# A nanobody against an MmcQ/YjbR family protein

Our target is an MmcQ/YjbR family DNA-binding protein from Opitutaceae, possibly just one domain of it.

Target sequence: MAATLTLVRRLALALPEVTERLCHGTPTFYVRKKLMLRMWEDGETLVCKLPMELRDTLIDEAPDVFSTTDHYRDYPTVLINLNAVSPSVLATRITAAWREVAPAKLVAQHPTLST

Starting nanobody, numbered sequentially along the chain: QVQLVESGGGLVQAGGSLRLSCAASGRTEYLLGVGWFRQAPGKEREIVGAISLILDTTYYADSVRGRVTISRDYAQNTVYLQMNSLKPEDTAVYYCAASESSFPSRLLRPSGMNYWGQGTQVTVSS

The structures and binding changes we will see are a model's predictions, not experimental observations.

## CDR2 and CDR3 around the target's Glu61

Against the target, I54M makes for a far worse predicted binder. In the starting design, our template, the binder's Ile54 in CDR2 nestles against the target's Leu58, Glu61, Ala62 and Phe66. With methionine, no reliable complex emerges. Both side chains are hydrophobic, so shape may be what matters: isoleucine is compact and branched, methionine long and flexible.

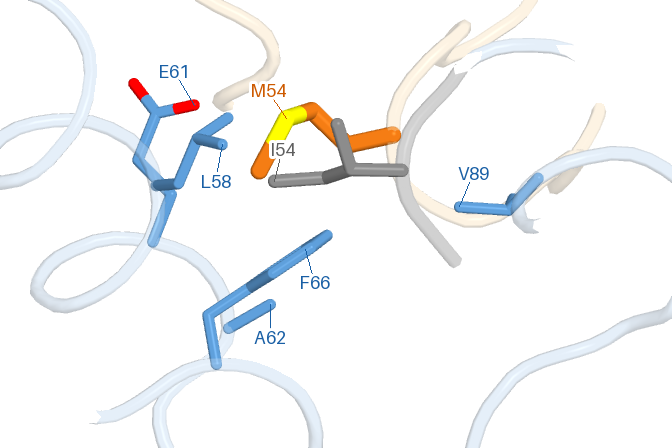
I54M beside the target's Leu58, Glu61, Ala62 and Phe66, with the old side chain in gray, the new one in orange and target residues in blue. The close-ups each come from a single predicted structure, whose polar contacts are dashed; the text follows the consensus of the predictions, so the two can differ.

The S102V change seems to hurt predicted binding badly. The binder's Ser102, in CDR3, hydrogen-bonds to the target's Glu61 through both backbone and side chain. Valine has no hydroxyl to offer that carboxylate, which may be why the mutant finds no convincing position on the target.

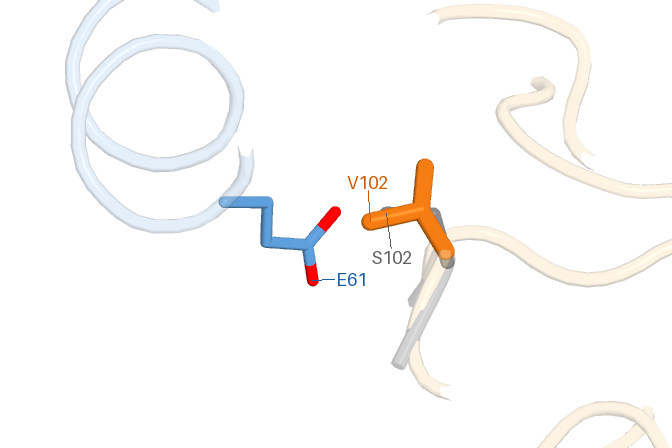
S102V next to the target's Glu61.

## CDR1 and CDR3 side chains

Compared with the template, E29Y is predicted to bind about equally well. The binder's Glu29, in CDR1, only grazes the target's Leu54, Arg93, Arg99 and Thr115. Tyrosine rests on the target's Pro51, but the binder's Tyr30 loses contact with Leu54, and its Tyr74 with Ser88. Gain and losses may cancel, and we keep the template.

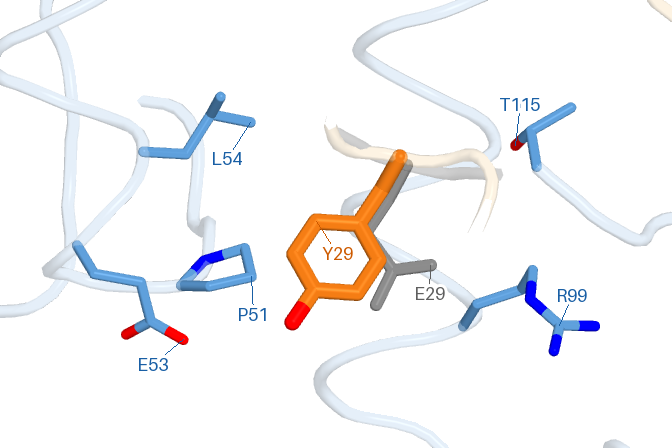
E29Y among the target's Pro51, Leu54, Arg99 and Thr115.

For mutant S102Y, we get a large loss in computed affinity. Again there is no dependable pose to set beside serine's hydrogen bonds with the target's Glu61. Tyrosine does have a hydroxyl, but at the far end of a bulky ring, so this site probably needs its donor close to the backbone.

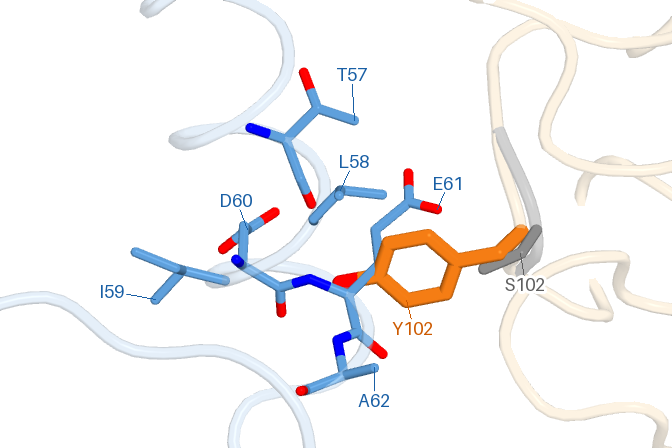
S102Y, laid onto the template's pose, near the target's Thr57, Leu58, Asp60 and Glu61.

Together, Y30F, S101N and F103Y make for a worse predicted binder. The binder's Tyr30 hydrogen-bonds to the target's Glu53 and lies on Leu54; phenylalanine gives up the bond and lies on Pro51, Glu53 and Leu54. In CDR3, Asn101 preserves serine's bond to the target's Glu61, while Tyr103 keeps phenylalanine's packing there and adds a bond to Asp60. The binder's Tyr74 loses Ser88. These contacts do not clearly explain the decline, and we cannot blame any one change.

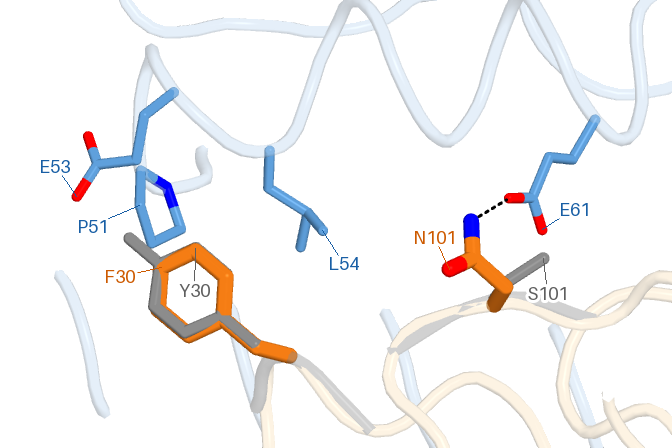
Y30F and S101N with the target's Pro51, Glu53, Leu54 and Glu61.

The combination of G26Q, T28H and S102N seems to hurt greatly in the prediction. In the template's CDR1, Gly26 has no lasting contact and Thr28 leans on the target's Thr115, while Ser102 in CDR3 holds Glu61. The mutant cannot be placed reliably. That fits the earlier sensitivity of position 102, though the CDR1 changes could also be responsible.

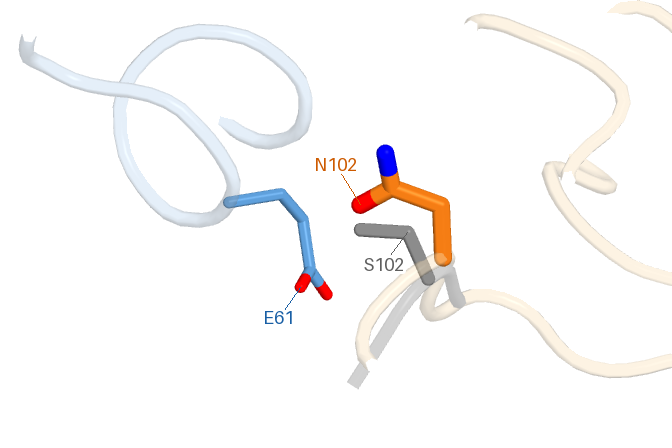
S102N beside the target's Glu61.

## CDR1 near the target's Pro51, Glu53 and Leu54

Next to the template, Y30K comes out worse in predicted binding. Lysine forms a salt bridge with the target's Glu53, where tyrosine had a hydrogen bond. But the ring's packing on Leu54 is gone, and the binder's Thr28 loses Thr115. Pairing charges apparently does not make up for the lost packing.

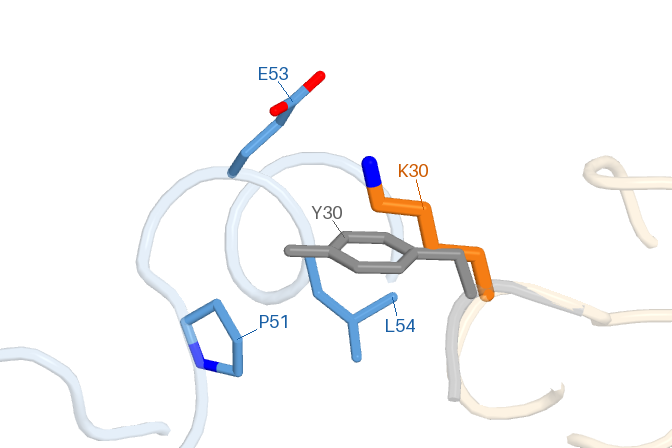
The Y30K change near the target's Pro51, Glu53 and Leu54.

Mutant E29T shows a gain in predicted affinity. Where glutamate only brushed the surface, threonine sits against the target's Pro51, and the binder's Tyr30 now packs on Glu53 as well. Tyrosine at 29 also reached Pro51, so the difference may be that a small side chain gets there without unsettling other contacts. E29T becomes our template.

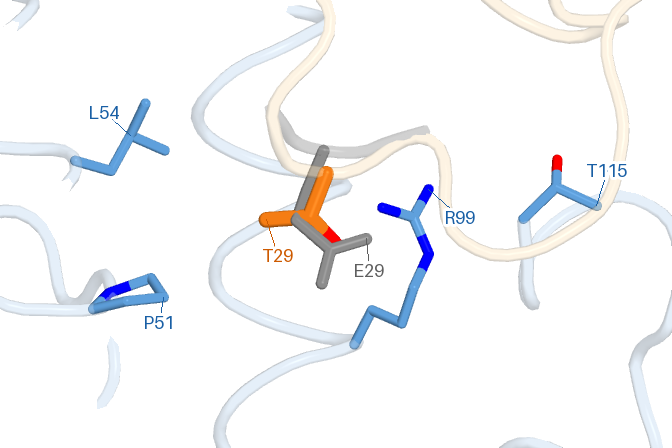
E29T with the target's Pro51, Leu54, Arg99 and Thr115.

Against the target, Y30M is expected to make a worse binder. The template's Tyr30 now covers the target's Pro51, Glu53 and Leu54 and hydrogen-bonds to Glu53. Methionine still touches Glu53 and Leu54, but loses Pro51 and the bond. A flexible chain is probably a poor substitute for a broad, flat ring.

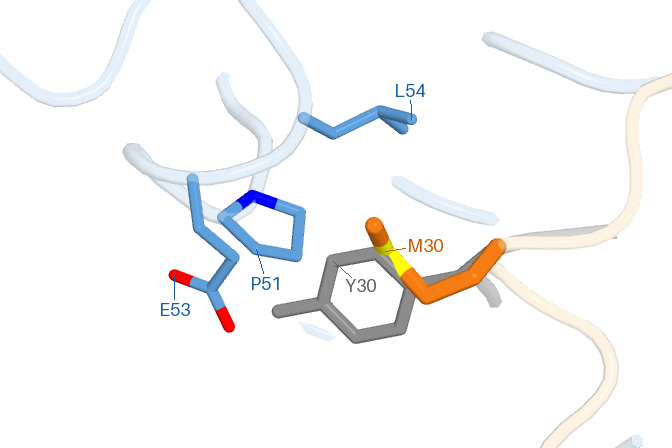
Y30M facing the target's Pro51, Glu53 and Leu54.

The L32P, S101H and F103L changes together seem to do great harm to modelled binding. The template's Leu32, in CDR1, rests on the target's helical Leu54, Thr57 and Leu58, while Ser101 bonds to Glu61 and Phe103 lies against it. The mutant has no trustworthy pose. Proline could distort the loop, or histidine could crowd Glu61, but we cannot separate the effects.

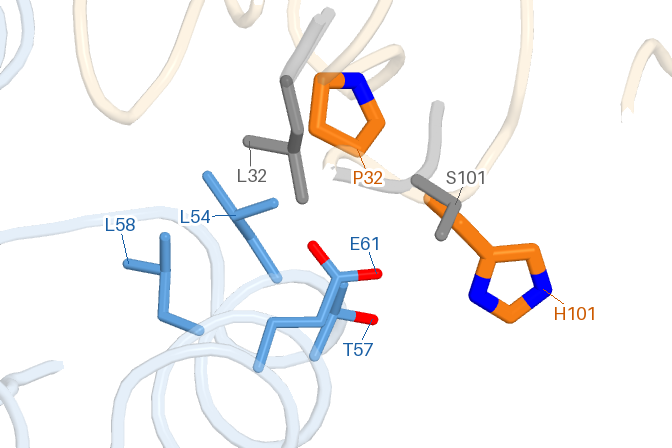
L32P and S101H along the target's Leu54, Thr57, Leu58 and Glu61.

Relative to the template, Y30H is predicted to bind far worse. Histidine keeps contact with the target's Pro51 and Leu54, but loses both the packing and the hydrogen bond at Glu53. Its smaller, more polar ring may cover this patch poorly, although the contacts hardly account for so large a drop.

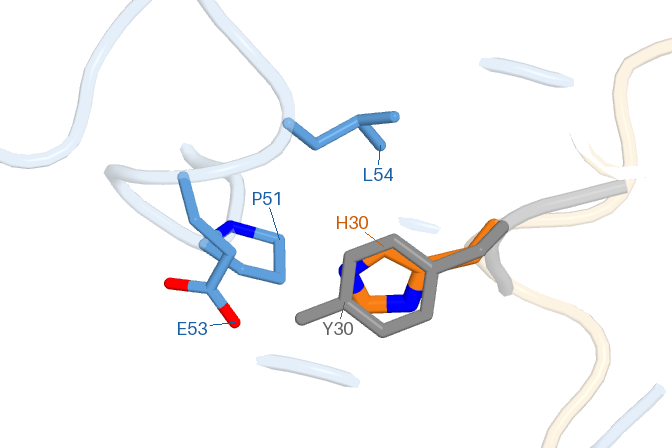
Y30H against the target's Pro51, Glu53 and Leu54.

## CDR1 and CDR2 on the target's C-terminal stretch

With G26D, T28S and D56N, we see a large loss in predicted affinity. The template's Gly26 just skims the target's Thr115, and Thr28 packs on that residue and hydrogen-bonds to its backbone. Asp56, in CDR2, bonds to the target's Ser86. No credible complex forms with the mutant. Losing glycine's flexibility, threonine's methyl or aspartate's charge could each contribute.

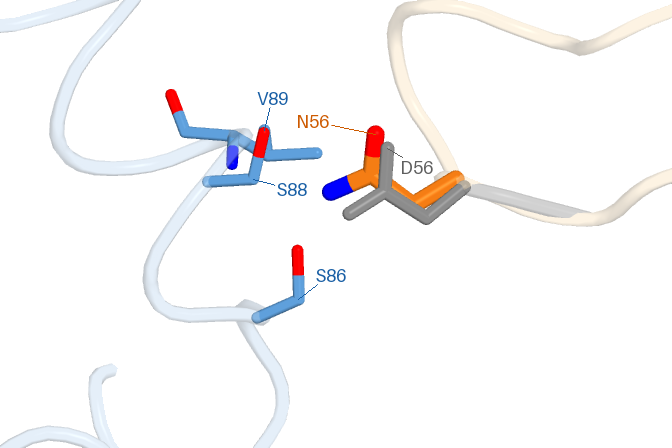
D56N, superimposed on the template's pose, near the target's Ser86, Ser88 and Val89.

R27Y makes for a better predicted binder. The binder's Arg27, in CDR1, has no persistent partner. Tyrosine lies against the target's Arg99 and Glu100 and hydrogen-bonds to that glutamate, while the backbone of the binder's Thr29 gains a bond to Arg93. The ring plausibly suits these long side chains, resting on their stems while its hydroxyl meets a charged tip. We carry R27Y forward in the template.

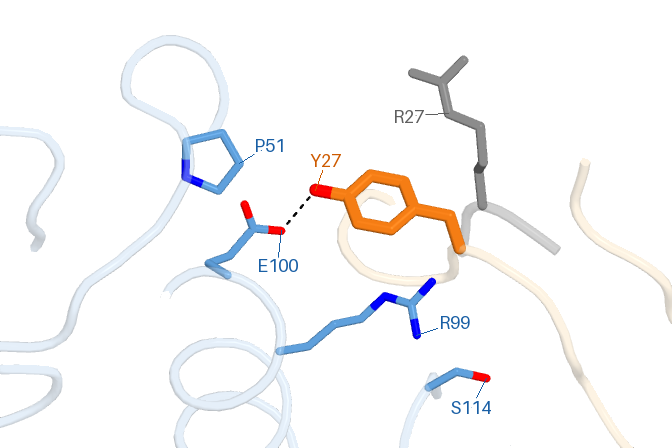
R27Y with the target's Pro51, Arg99, Glu100 and Ser114.

## Side chains across the CDR loops

The Y30F change, on its own, seems to do essentially nothing to predicted binding. In this template, Tyr30 lies on the target's Pro51 and Leu54 and no longer bonds to Glu53. Phenylalanine touches both and adds packing on Glu53. So the hydroxyl looks dispensable here, provided the six-membered ring remains. The template keeps tyrosine.

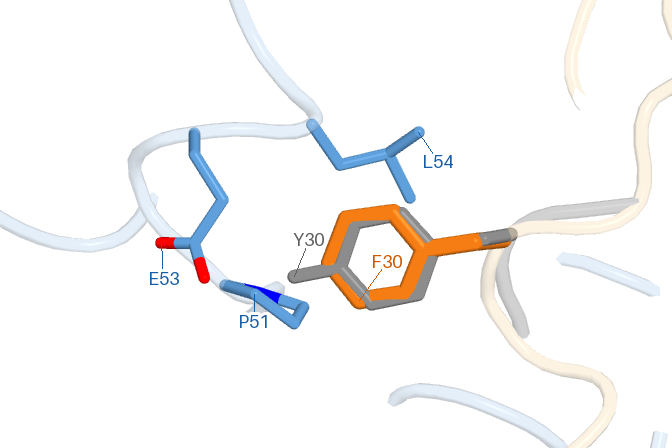
Y30F over the target's Pro51, Glu53 and Leu54.

Set against the current template, I54M is predicted to be far worse. This time we have a pose: methionine keeps isoleucine's contacts with the target's Leu58, Ala62 and Phe66, and adds Glu61. The binder's Ser25 picks up Thr115, but its Leu55 comes off Ala62. The longer side chain may displace its neighbour, and added contacts evidently need not mean a better fit.

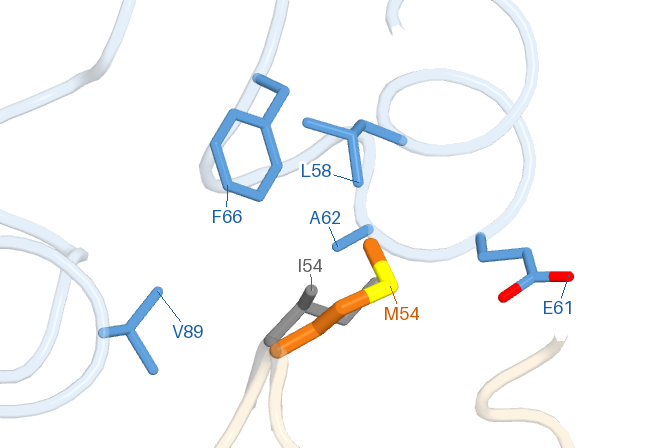
I54M among the target's Leu58, Glu61, Ala62, Phe66 and Val89.

Mutant N114D shows no real change in computed affinity. Neither asparagine nor aspartate at this CDR3 position makes steady contact with the target, so the new charge presumably has little to act on. The template stays as it is.

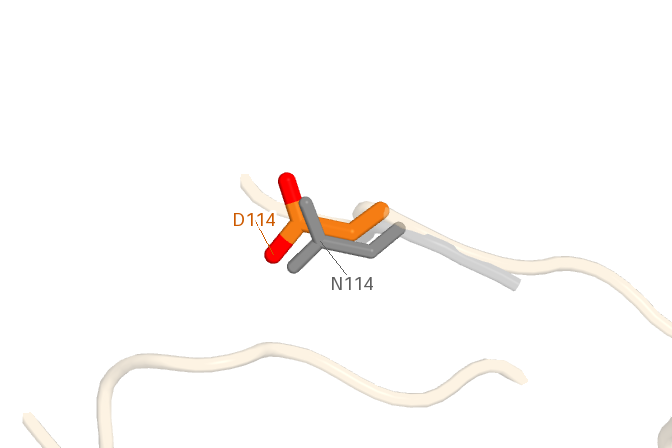
N114D, with no target residue near enough to draw.

Against the target, Y27W makes for a far worse binder in the model. Tryptophan abandons tyrosine's packing on the target's Arg99 and Glu100, along with the hydrogen bond to Glu100, and settles on Thr115. The binder's Thr28 loses its bond to the Thr115 backbone. The larger ring, lacking a hydroxyl, probably cannot take up tyrosine's position.

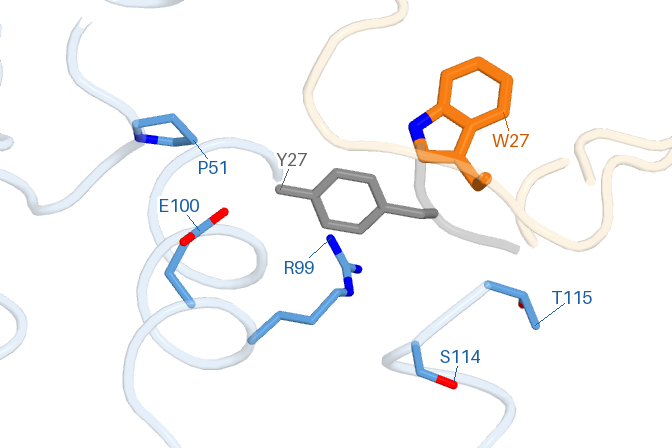
Y27W near the target's Arg99, Glu100, Ser114 and Thr115.

The Y30F, E100K and F103R changes together seem to help predicted binding. The binder's Phe30 again adds the target's Glu53 to its contacts with Pro51 and Leu54. Lys100 in CDR3, like the glutamate it replaces, only grazes the target's Thr57. Arg103 keeps phenylalanine's packing on Glu61 and adds a salt bridge to Asp60 and a hydrogen bond to its backbone.

Since Y30F alone was neutral, the CDR3 changes are the likelier source of the gain. Both make the loop more positive near an acidic stretch of the target, but neither is tested alone. All three changes enter the template.

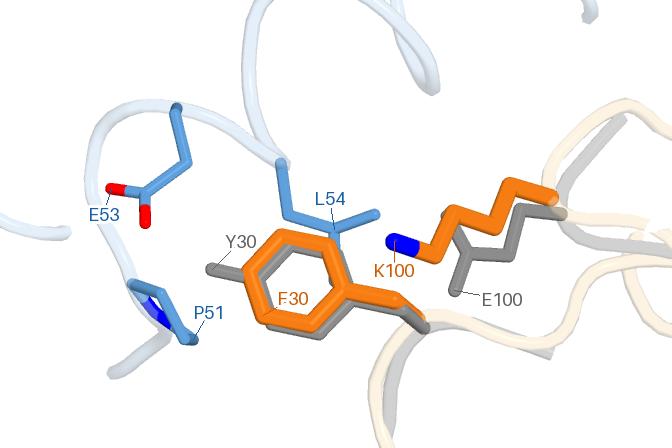
Y30F and E100K, with the target's Pro51, Glu53 and Leu54.

## What this target asks of a binder

Our best design carries R27Y, E29T, Y30F, E100K and F103R. It is predicted to bind far better than the starting nanobody, and its interface is modelled with confidence.

Final sequence: QVQLVESGGGLVQAGGSLRLSCAASGYTTFLLGVGWFRQAPGKEREIVGAISLILDTTYYADSVRGRVTISRDYAQNTVYLQMNSLKPEDTAVYYCAASKSSRPSRLLRPSGMNYWGQGTQVTVSS

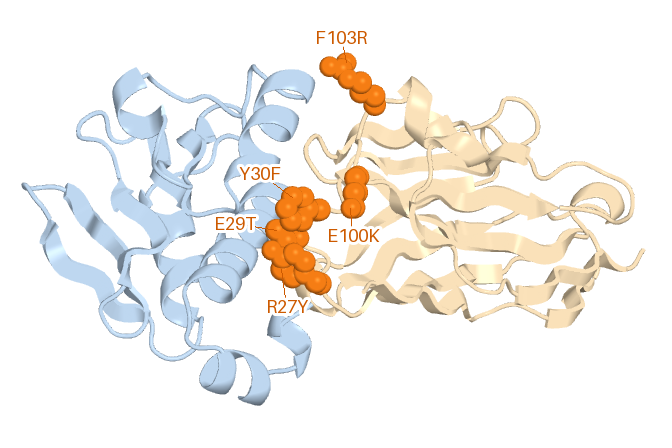
The whole final complex, with the target in pale blue, the binder in pale orange and side chains that differ from the start as orange spheres.

In CDR1, the predictions favor tyrosine at 27, against the target's Glu100, and a small threonine at 29, which touches Pro51 and hydrogen-bonds to Arg93 and Arg99. Position 30 does best with tyrosine or phenylalanine over the target's Pro51, Glu53 and Leu54. The binder's Thr28 holds Thr115, and its Leu32 covers Leu54, Thr57 and Leu58, though neither is varied alone.

In CDR2, they favor compact, branched isoleucine at 54, on the target's Leu58, Ala62 and Phe66, with the binder's Leu55 and Asp56 reaching Ala62 and the Ser86 and Ser88 pair, respectively. Framework residues Arg72, Tyr74 and Asn77 also touch the target, but remain untested.

In CDR3, they favor small hydrogen-bond donors facing the target's Glu61, above all serine at 102. Positive charge near Asp60, supplied by the binder's Arg103, looks useful, with the caveat that it arrives alongside other changes.

Finally, the predictions argue against tryptophan at binder position 27, lysine, methionine or histidine at 30, methionine at 54, and valine or tyrosine at 102. Throughout, they tend to favor new contacts that leave the neighbouring ones intact.